# Binding the strand edge of a bacterial RNA-binding protein

The surface to be covered is an exposed β-strand and the side chains around it, on an RNA-binding protein from unclassified Betaproteobacteria. It offers backbone hydrogen bonds along the strand and, beside them, a hydrophobic patch bordered by charged residues. The binder is a 94-residue minibinder.

Target sequence: MKSLAGCGDAASLRSAVSELCAEFGRVTRIDILTMAEAEKRRALCFLRLESAAQERRLMSTLGVPRFGEDVLVVVDLAPATACSG

Starting binder sequence: MIPVEVEIELDVDERLRPKAREIAERLAREVRRRLGPDVRFRVTVTAEGYLRLTFRAEADSPADRSRLLRALIRLILYFRAYYRRLIRALRRAQ

Co-folded model of the target and the binder:
């Protein structure tokens, strides 16, 4: 199982999430909210796959909840080495 | 004052790309309505075609920060519903 905790930015996270979800189905939508609090960075990923059955398997396997119509994955991102870079 | 920095990247269907500025303006109006005029934000389209909102503000307290974050999350939910309506309209026009 791939860990998402080591991703450093939204682009890396999109790639990691897409690869992780490929075993369940094709990702049709990823919206990402990234927030910074002091030195911690967190991302909320709002996911859709091709079917609800695929989404249920993803949620069950990863232990992640549904939020609205999306599967919600919360990730602690790696600290940025240069915040304003 | 507590700095609040949030970046939201929203997936945009290729067929909605001609409407990206209209969508961005709609999102901007909702930001102002929900969060007030003191919020600094910018909406752009990335090279990959995502709609990116960068939000910066200073909260007066941890409670005010939490209120701002909740409003942004509600904004995402609002946008998802609006987006579904746009997608449905595109499919009917095909």
């Amino acid at each position: 199982m791939k860990s998402l905790a080591g991703c450093g930015d939204a682009a890396s996270l999109r790639s990691a999430v897409s690869e992780l979800c490929a075993e369940f189905g094709r990702v049709t939508r990823i919206d990402i909210l990234t927030m910074a609090e002091a030195e911690k960075r967190r991302a909320l990923c709002f996911l859709r796959l091709e079917s609800a059955a695929q989404e249920r398997r993803l949620m069950s396997t990863l232990g992640v909840p549904r939020f609205g119509e999306d599967v919600l994955v919360v990730v602690d991102l790696a600290p940025a080495t240069a915040c304003s870079g | 004052m507590i700095p609040v920095e949030v970046e939201i990247e929203l997936d945009v269907d290729e067929r909605l790309r001609p409407k990206a500025r209209e969508i961005a303006e709609r999102l901007a109006r909702e930001v102002r309505r929900r969060l007030g005029p003191d919020v600094r934000f910018r909406v752009t389209v990335t090279a990959e075609g995502y709609l990116r909102l960068t939000f910066r503000a200073e909260a007066d307290s941890p409670a005010d920060r939490s209120r701002l974050l909740r409003a942004l999350i509600r904004l995402i939910l609002y946008f998802r519903a609006y987006y579904r309506r746009l997608i449905r309209a595109l499919r009917r026009a095909q």

The binder's first strand pairs with the target's, joining Glu5, Glu7 and Glu9 to target Ala36, Thr34 and Ile32. Its second helix lies across target Leu33, Met35, Phe46 and Phe67 and reaches target Arg29, Asp31 and Asp70.

All structures and changes in binding here are computed predictions, and none has been confirmed by measurement. Each variant is compared with the parent sequence, meaning the best design so far. Residues belong to the binder unless labelled as the target's.

## The first strand and the loop after it

The short version for asparagine in place of Asp11: binding is predicted to be much worse. In the parent sequence, this loop residue makes backbone hydrogen bonds to target Arg29 and Asp31. Asparagine has nearly the same shape without the charge, but the variant cannot be placed reliably on the target, so there are no new contacts to explain the loss. Asp11 stays.

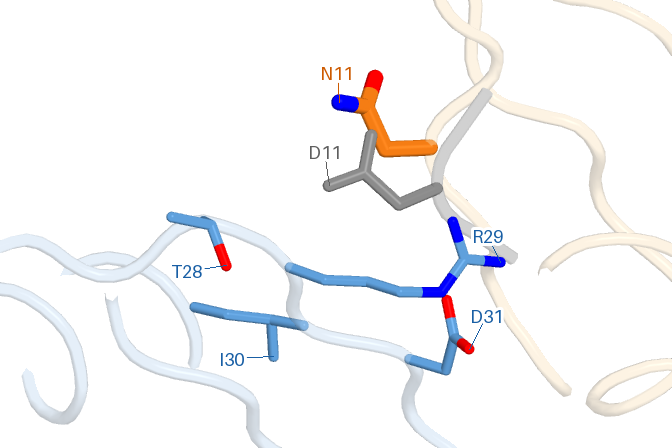
Asparagine (orange) in place of Asp11 (gray), overlaid on the parent's pose, with target Thr28, Arg29, Ile30 and Asp31 in blue. The close-ups each come from a single predicted structure, whose polar contacts are dashed; the discussion ignores those that don't recur across predictions.

With alanine in place of Val6, the binder is expected to bind more tightly. Valine, on the first strand, rests against target Leu33 and Met35, while alanine reaches only the methionine. New contacts appear nearby: Ile2 meets target Ala38, and Val4 and Leu68 meet target Met35. A smaller side chain may let its neighbours settle closer to the target. This variant becomes the parent sequence.

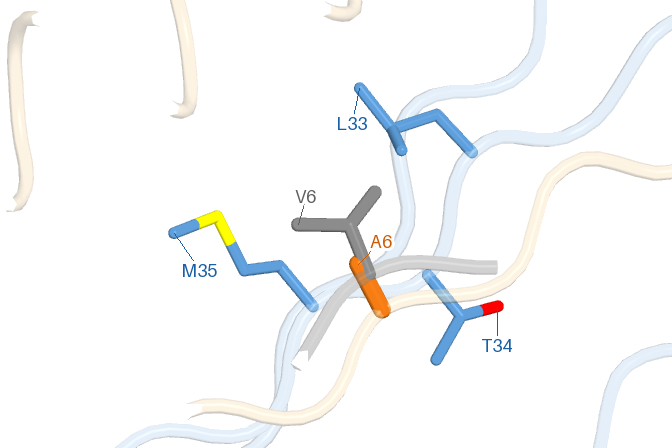
Alanine in place of Val6, beside target Leu33, Thr34 and Met35.

Threonine in place of Asp11 seems to leave predicted affinity intact. Like aspartate in the current parent, it makes backbone hydrogen bonds to target Arg29 and Asp31, leans on that arginine and bonds to the backbone of target Ile30. It adds a hydrogen bond to target Asp31, while Ile2 leaves target Ala38. A negative charge therefore appears unnecessary here. With no clear gain, the swap is not kept.

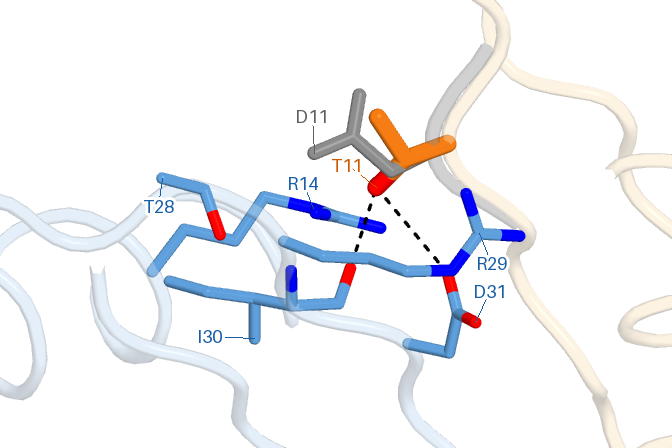
Threonine in place of Asp11, with target Arg14, Arg29, Ile30 and Asp31.

From what the model says, phenylalanine in place of Val4 together with isoleucine in place of Ala6 likely diminishes binding greatly. Both parent residues touch target Met35, and Val4 also touches target Glu37. No dependable bound arrangement emerges for the variant. Extra bulk may crowd the methionine, which would fit the benefit of alanine at position 6, but neither swap can be blamed alone. Both are dropped.

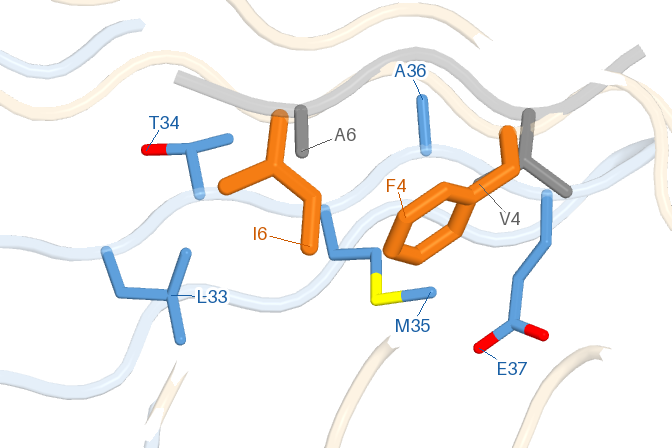
Phenylalanine in place of Val4 and isoleucine in place of Ala6, overlaid on the parent's pose along target Leu33 to Glu37.

## The second helix near the charged border

The short version for lysine in place of Arg80: likely no change in predicted binding. The arginine forms salt bridges with target Asp31 and Asp70 despite the like charge of target Arg29 nearby. Lysine keeps these bridges and trades a hydrogen bond to the backbone of target Phe46 for packing against that residue. Positive charge may matter more here than the group that carries it. The parent sequence retains Arg80.

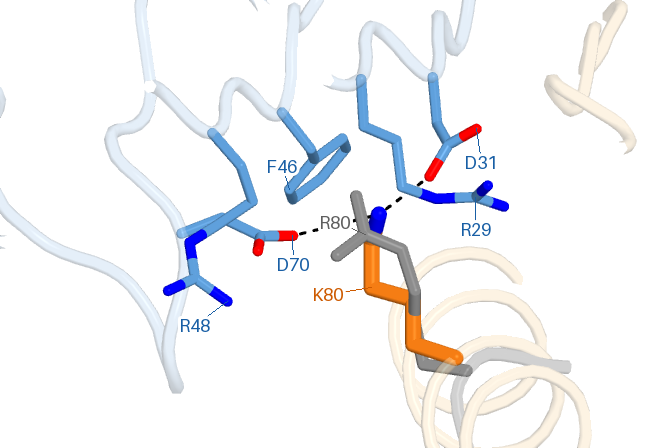
Lysine in place of Arg80, among target Arg29, Asp31, Phe46 and Asp70.

With tryptophan in place of Tyr83, the binder is expected to bind less tightly. Tyrosine lies against target Arg29, whereas tryptophan only grazes it. Far away, Ile2 moves from target Ala38 to target Glu37. Aromatic rings often pair well with arginine, but the larger ring may not fit at a useful angle from this turn of the helix. Tyr83 stays.

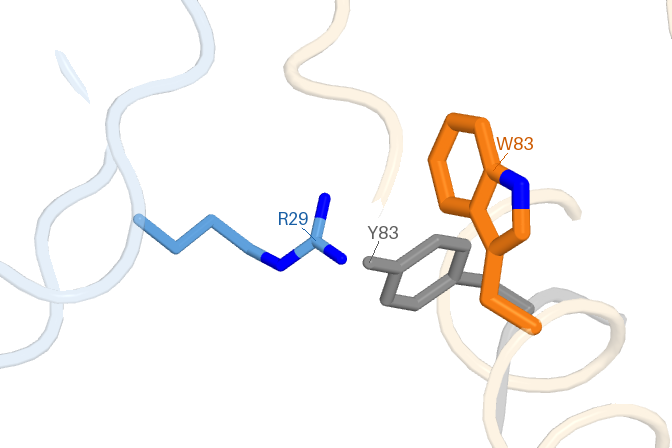
Tryptophan in place of Tyr83, next to target Arg29.

## Along the paired strand and its neighbours

Valine in place of Ile8 seems to diminish predicted affinity sharply. Either side chain contacts target Leu33, yet Ile2, Val4 and Asp11 lose their packing against target Ala38, Met35 and Arg29, respectively. Arg80 gains packing against target Asp70. Valine is just one carbon smaller, so a slightly poorer fit in mid-strand may loosen both ends. The swap is discarded.

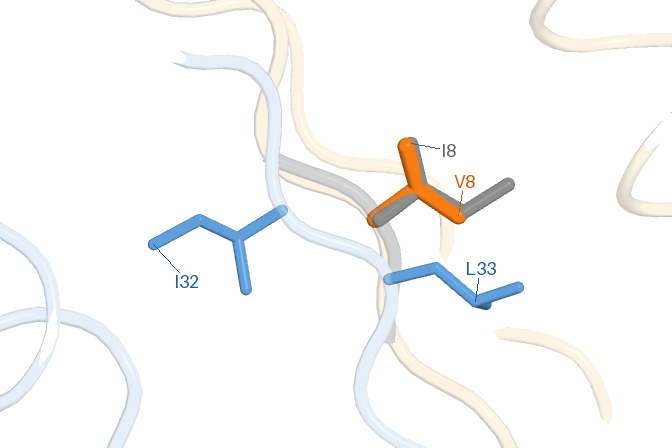
Valine in place of Ile8, opposite target Ile32 and Leu33.

From what the model says, phenylalanine in place of Leu10 likely weakens binding a great deal. The ring sits against target Asp31, as leucine does. Some contacts are gained, including Ile8 with target Ile32 and Leu77 with target Phe46, but Ile2, Val4 and Asp11 again lose their packing. The rigid ring may change how the strand is seated. Leu10 is retained.

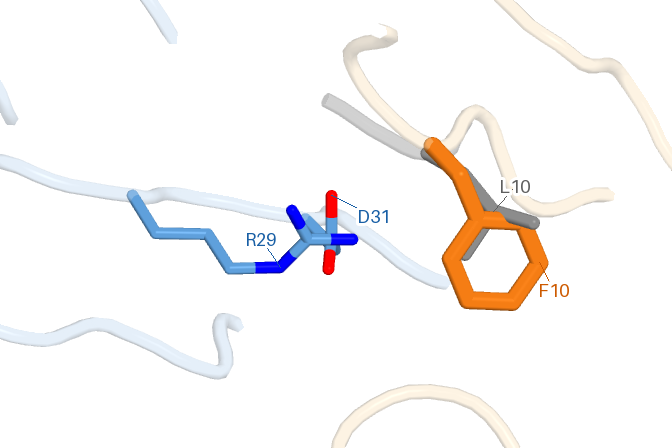
Phenylalanine in place of Leu10, near target Arg29 and Asp31.

The short version for glycine in place of Asp11 plus leucine in place of Arg65: much worse predicted binding. Glycine keeps the loop's backbone hydrogen bonds but loses the packing against target Arg29 and the bond to target Ile30. On the second helix, leucine still touches target Glu37 but cannot form arginine's salt bridge with it. A floppier loop, the missing charge pair or both could be responsible. Neither swap is carried forward.

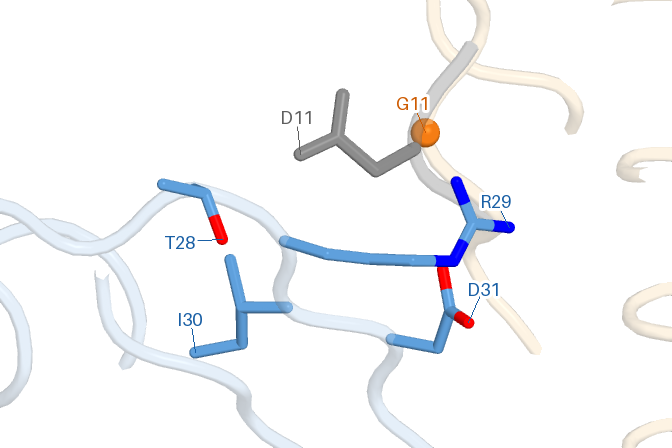
Glycine in place of Asp11, alongside target Thr28 to Asp31.

With arginine in place of Glu9, the binder is expected to bind far less tightly. Glutamate forms a salt bridge with target Arg14 and pairs its backbone with target Ile32. Arginine makes neither interaction and hardly reaches that isoleucine. The whole binder shifts, and Tyr50 on the third strand loses target Arg14. Repulsion between the two arginines is a plausible cause. Glu9 stays.

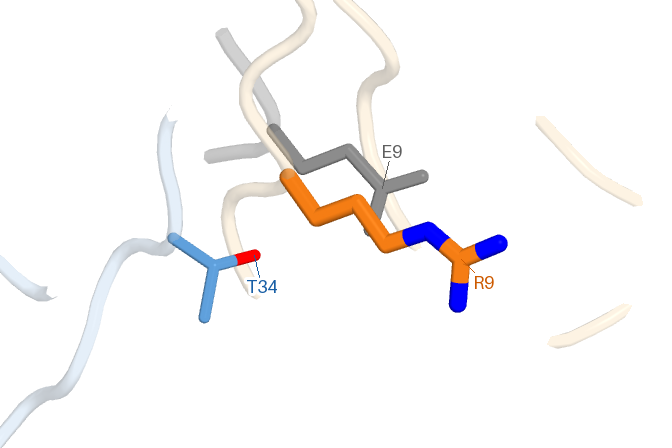
Arginine in place of Glu9, with the parent binder overlaid on the variant's pose near target Thr34.

Serine in place of Leu10 seems to lower computed affinity steeply. It keeps leucine's contact with target Asp31 and adds hydrogen bonds to that residue and target Arg29. Arg80 also packs more extensively, yet Ile2, Val4 and Asp11 lose their packing once more. Since both a larger ring and a small polar group fare badly, leucine's size and shape probably help seat the strand. New hydrogen bonds do not guarantee a gain, and the swap is dropped.

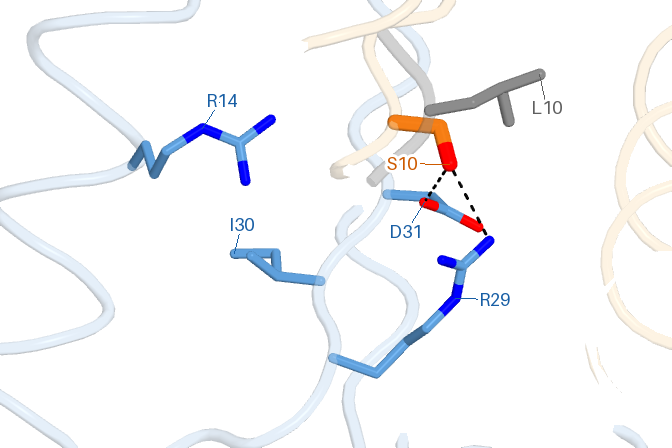
Serine in place of Leu10, with target Arg14, Arg29, Ile30 and Asp31.

## The early turns of the second helix

From what the model says, methionine in place of Arg65 together with glycine in place of Leu72 likely enhances binding. Methionine gives up the salt bridge to target Glu37 but lies against both that residue and target Ala38. Leu72 touches target Leu33, whereas glycine makes no lasting contact with the target.

The surrounding contacts rearrange. Ser66 gains a hydrogen bond to target Glu37, Leu69 packs against the same glutamate, and Ile73 meets target Met35. Ile2 and Val4 lose packing, and Asp11 loses its backbone bond to target Arg29, so such losses are not always costly. Removing bulk may let the helix settle differently, though the credit cannot be divided between the swaps. Both enter the parent sequence.

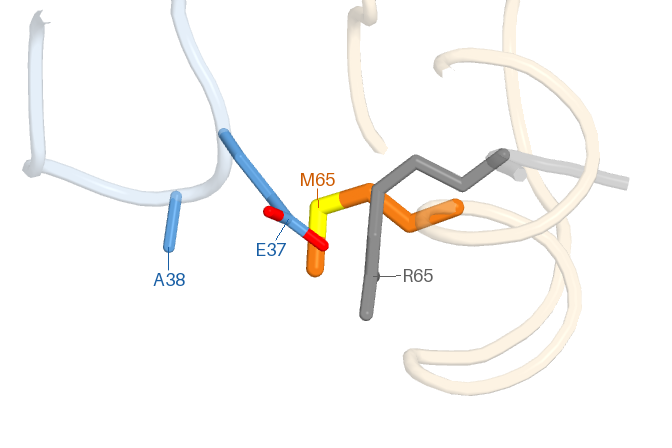
Methionine in place of Arg65, with the earlier binder overlaid on the variant's pose beside target Glu37 and Ala38.

## The strand's glutamates and their surroundings

The short version for tyrosine in place of Glu7 plus isoleucine in place of Glu9: predicted binding is about the same. Both positions keep their backbone pairing. Tyrosine trades an additional hydrogen bond to target Thr34 for packing against it, and isoleucine exchanges the salt bridge with target Arg14 for contact with target Ala10. Asp11 now bridges to that arginine, and Arg80 packs against target Asp31. Gains and losses may roughly cancel. The parent sequence is unchanged.

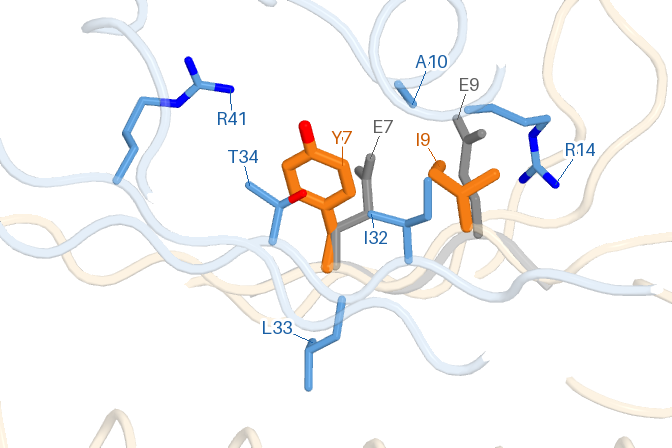
Tyrosine in place of Glu7 and isoleucine in place of Glu9, with target Ala10, Arg14, Ile32 and Thr34.

With proline in place of Glu9 and arginine in place of Leu69, the binder is expected to bind much less tightly. The model finds no trustworthy placement, so any explanation rests on the parent's contacts. Proline lacks both the amide hydrogen used in strand pairing, here opposite target Ile32, and the charge that attracts target Arg14. Arginine might also disturb the helix where Leu69 meets target Glu37. Both swaps are discarded.

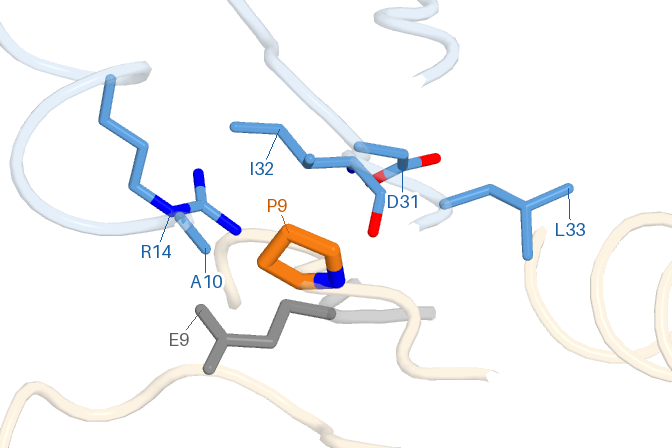
Proline in place of Glu9, overlaid on the parent's pose near target Ala10, Arg14 and Ile32.

Leucine in place of Glu9 seems to reduce predicted affinity severely. It keeps the backbone bond to target Ile32 and touches target Ala10, but loses the salt bridge to target Arg14, which instead bonds with Asp11 and Tyr50. On the helix, Arg84 loses its packing against target Arg29 and its salt bridge with target Asp31. Locally this resembles the tolerated isoleucine variant, so the contacts at position 9 do not explain the difference. Isoleucine's preference for strands or its accompanying Tyr7 could matter. Glu9 remains.

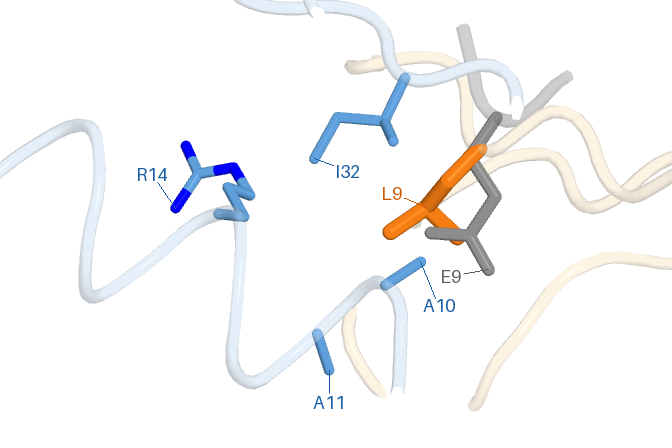
Leucine in place of Glu9, facing target Ala10, Ala11, Arg14 and Ile32.

From what the model says, isoleucine in place of Glu7 with lysine in place of Arg88 likely diminishes binding greatly. Position 7 loses its hydrogen bonds to target Thr34 and only skims the target strand. Arg88 brushes target Glu69, while lysine holds no steady contact. The helix contacts also change, as Ser66 and Leu69 leave target Glu37 and Ile73 moves from target Met35 to target Phe67. Broken strand pairing is a plausible cause, although the swaps are not tested separately. Neither is kept.

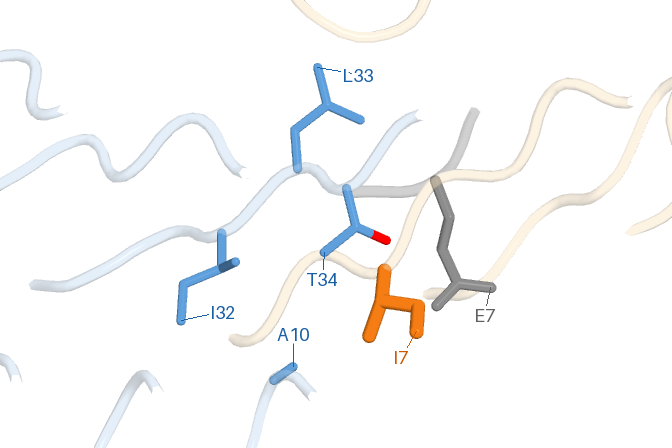
Isoleucine in place of Glu7, with target Ala10, Ile32, Leu33 and Thr34.

The short version for glutamine in place of Glu5 plus tyrosine in place of Ile8: far worse binding is predicted. Glutamine preserves the backbone bond to target Ala36. Tyrosine still touches target Leu33 and extends to target Phe46 and Asp31, hydrogen bonding to the latter. Meanwhile Arg80 loses its salbridge to that aspartate, Ser66 its bond to target Glu37, and Arg84 its contact with target Arg29. The ring may intrude on space the helix needs, though a role for glutamine cannot be excluded. Both swaps are dropped.

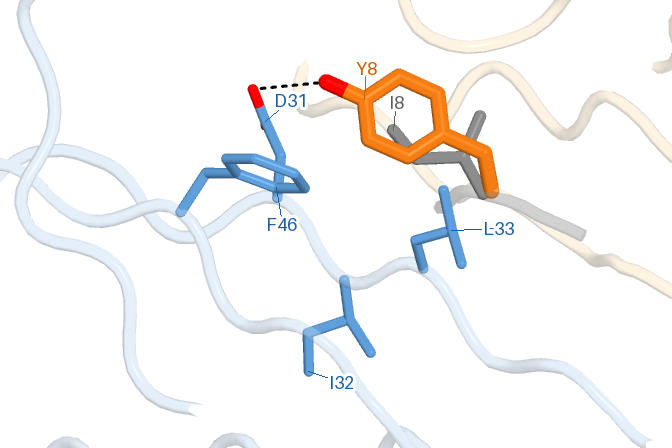
Tyrosine in place of Ile8, among target Asp31, Ile32, Leu33 and Phe46.

With arginine in place of Glu9 and asparagine in place of Asp11, the binder is expected to bind far more weakly. In the parent sequence, Glu9 holds target Arg14 and Ile32, and Asp11 engages target Arg29, Ile30 and Asp31. The variant yields no reliable complex to compare. Each swap was strongly unfavorable alone in an earlier parent, and combining them shows no sign of rescue. Neither is adopted.

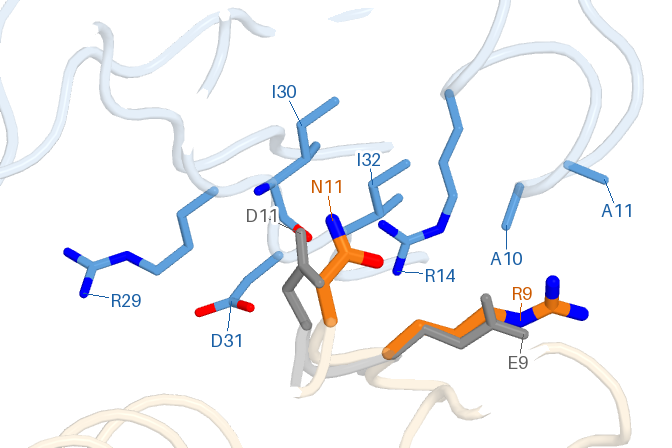
Arginine in place of Glu9 and asparagine in place of Asp11, overlaid on the parent's pose with target Arg14 and Arg29 to Ile32.

## The interface as a whole

The best design has alanine in place of Val6, methionine in place of Arg65 and glycine in place of Leu72. It is predicted to bind far better than the starting design, and its interface is modelled with confidence.

Final binder sequence: MIPVEAEIELDVDERLRPKAREIAERLAREVRRRLGPDVRFRVTVTAEGYLRLTFRAEADSPADMSRLLRAGIRLILYFRAYYRRLIRALRRAQ

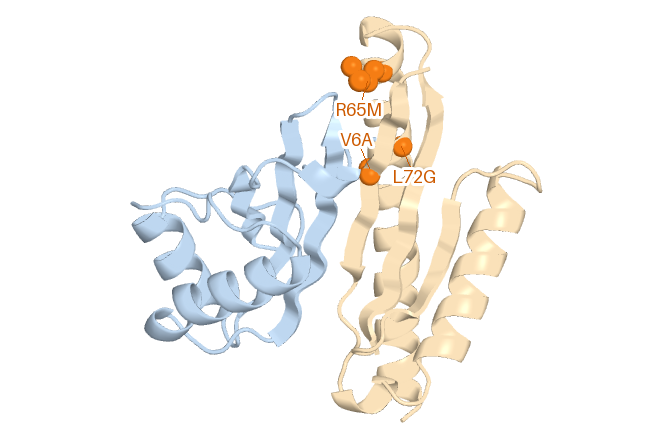
The final complex, with the target pale blue, the binder pale orange and the side chains that differ from the start as orange spheres.

The predictions favor a binder strand whose backbone pairs with target Ala36, Thr34 and Ile32 through positions 5, 7 and 9. Between these, they favor closely sized hydrophobic side chains: small alanine at 6 against target Met35, isoleucine at 8 against target Leu33 and leucine at 10 beside target Asp31. Glutamate at 9 suits target Arg14, although isoleucine is tolerated when paired with Tyr7. Position 11 accepts aspartate or threonine.

On the helix, they favor Met65 together with Gly72, an arrangement in which Ser66 and Leu69 meet target Glu37 while Ile73, Ile76 and Leu77 cover target Met35, Leu33 and Phe46. Either arginine or lysine at 80 can pair with target Asp31 and Asp70, and Arg84 also bridges to target Asp31.

The predictions argue against resizing positions 8 and 10, and against arginine or leucine at 9, asparagine at 11 and tryptophan at 83. On the less direct evidence of paired swaps, they also discourage added bulk at 4 and 6, glycine at 11, and changes that threaten strand pairing, such as isoleucine at 7 or proline at 9.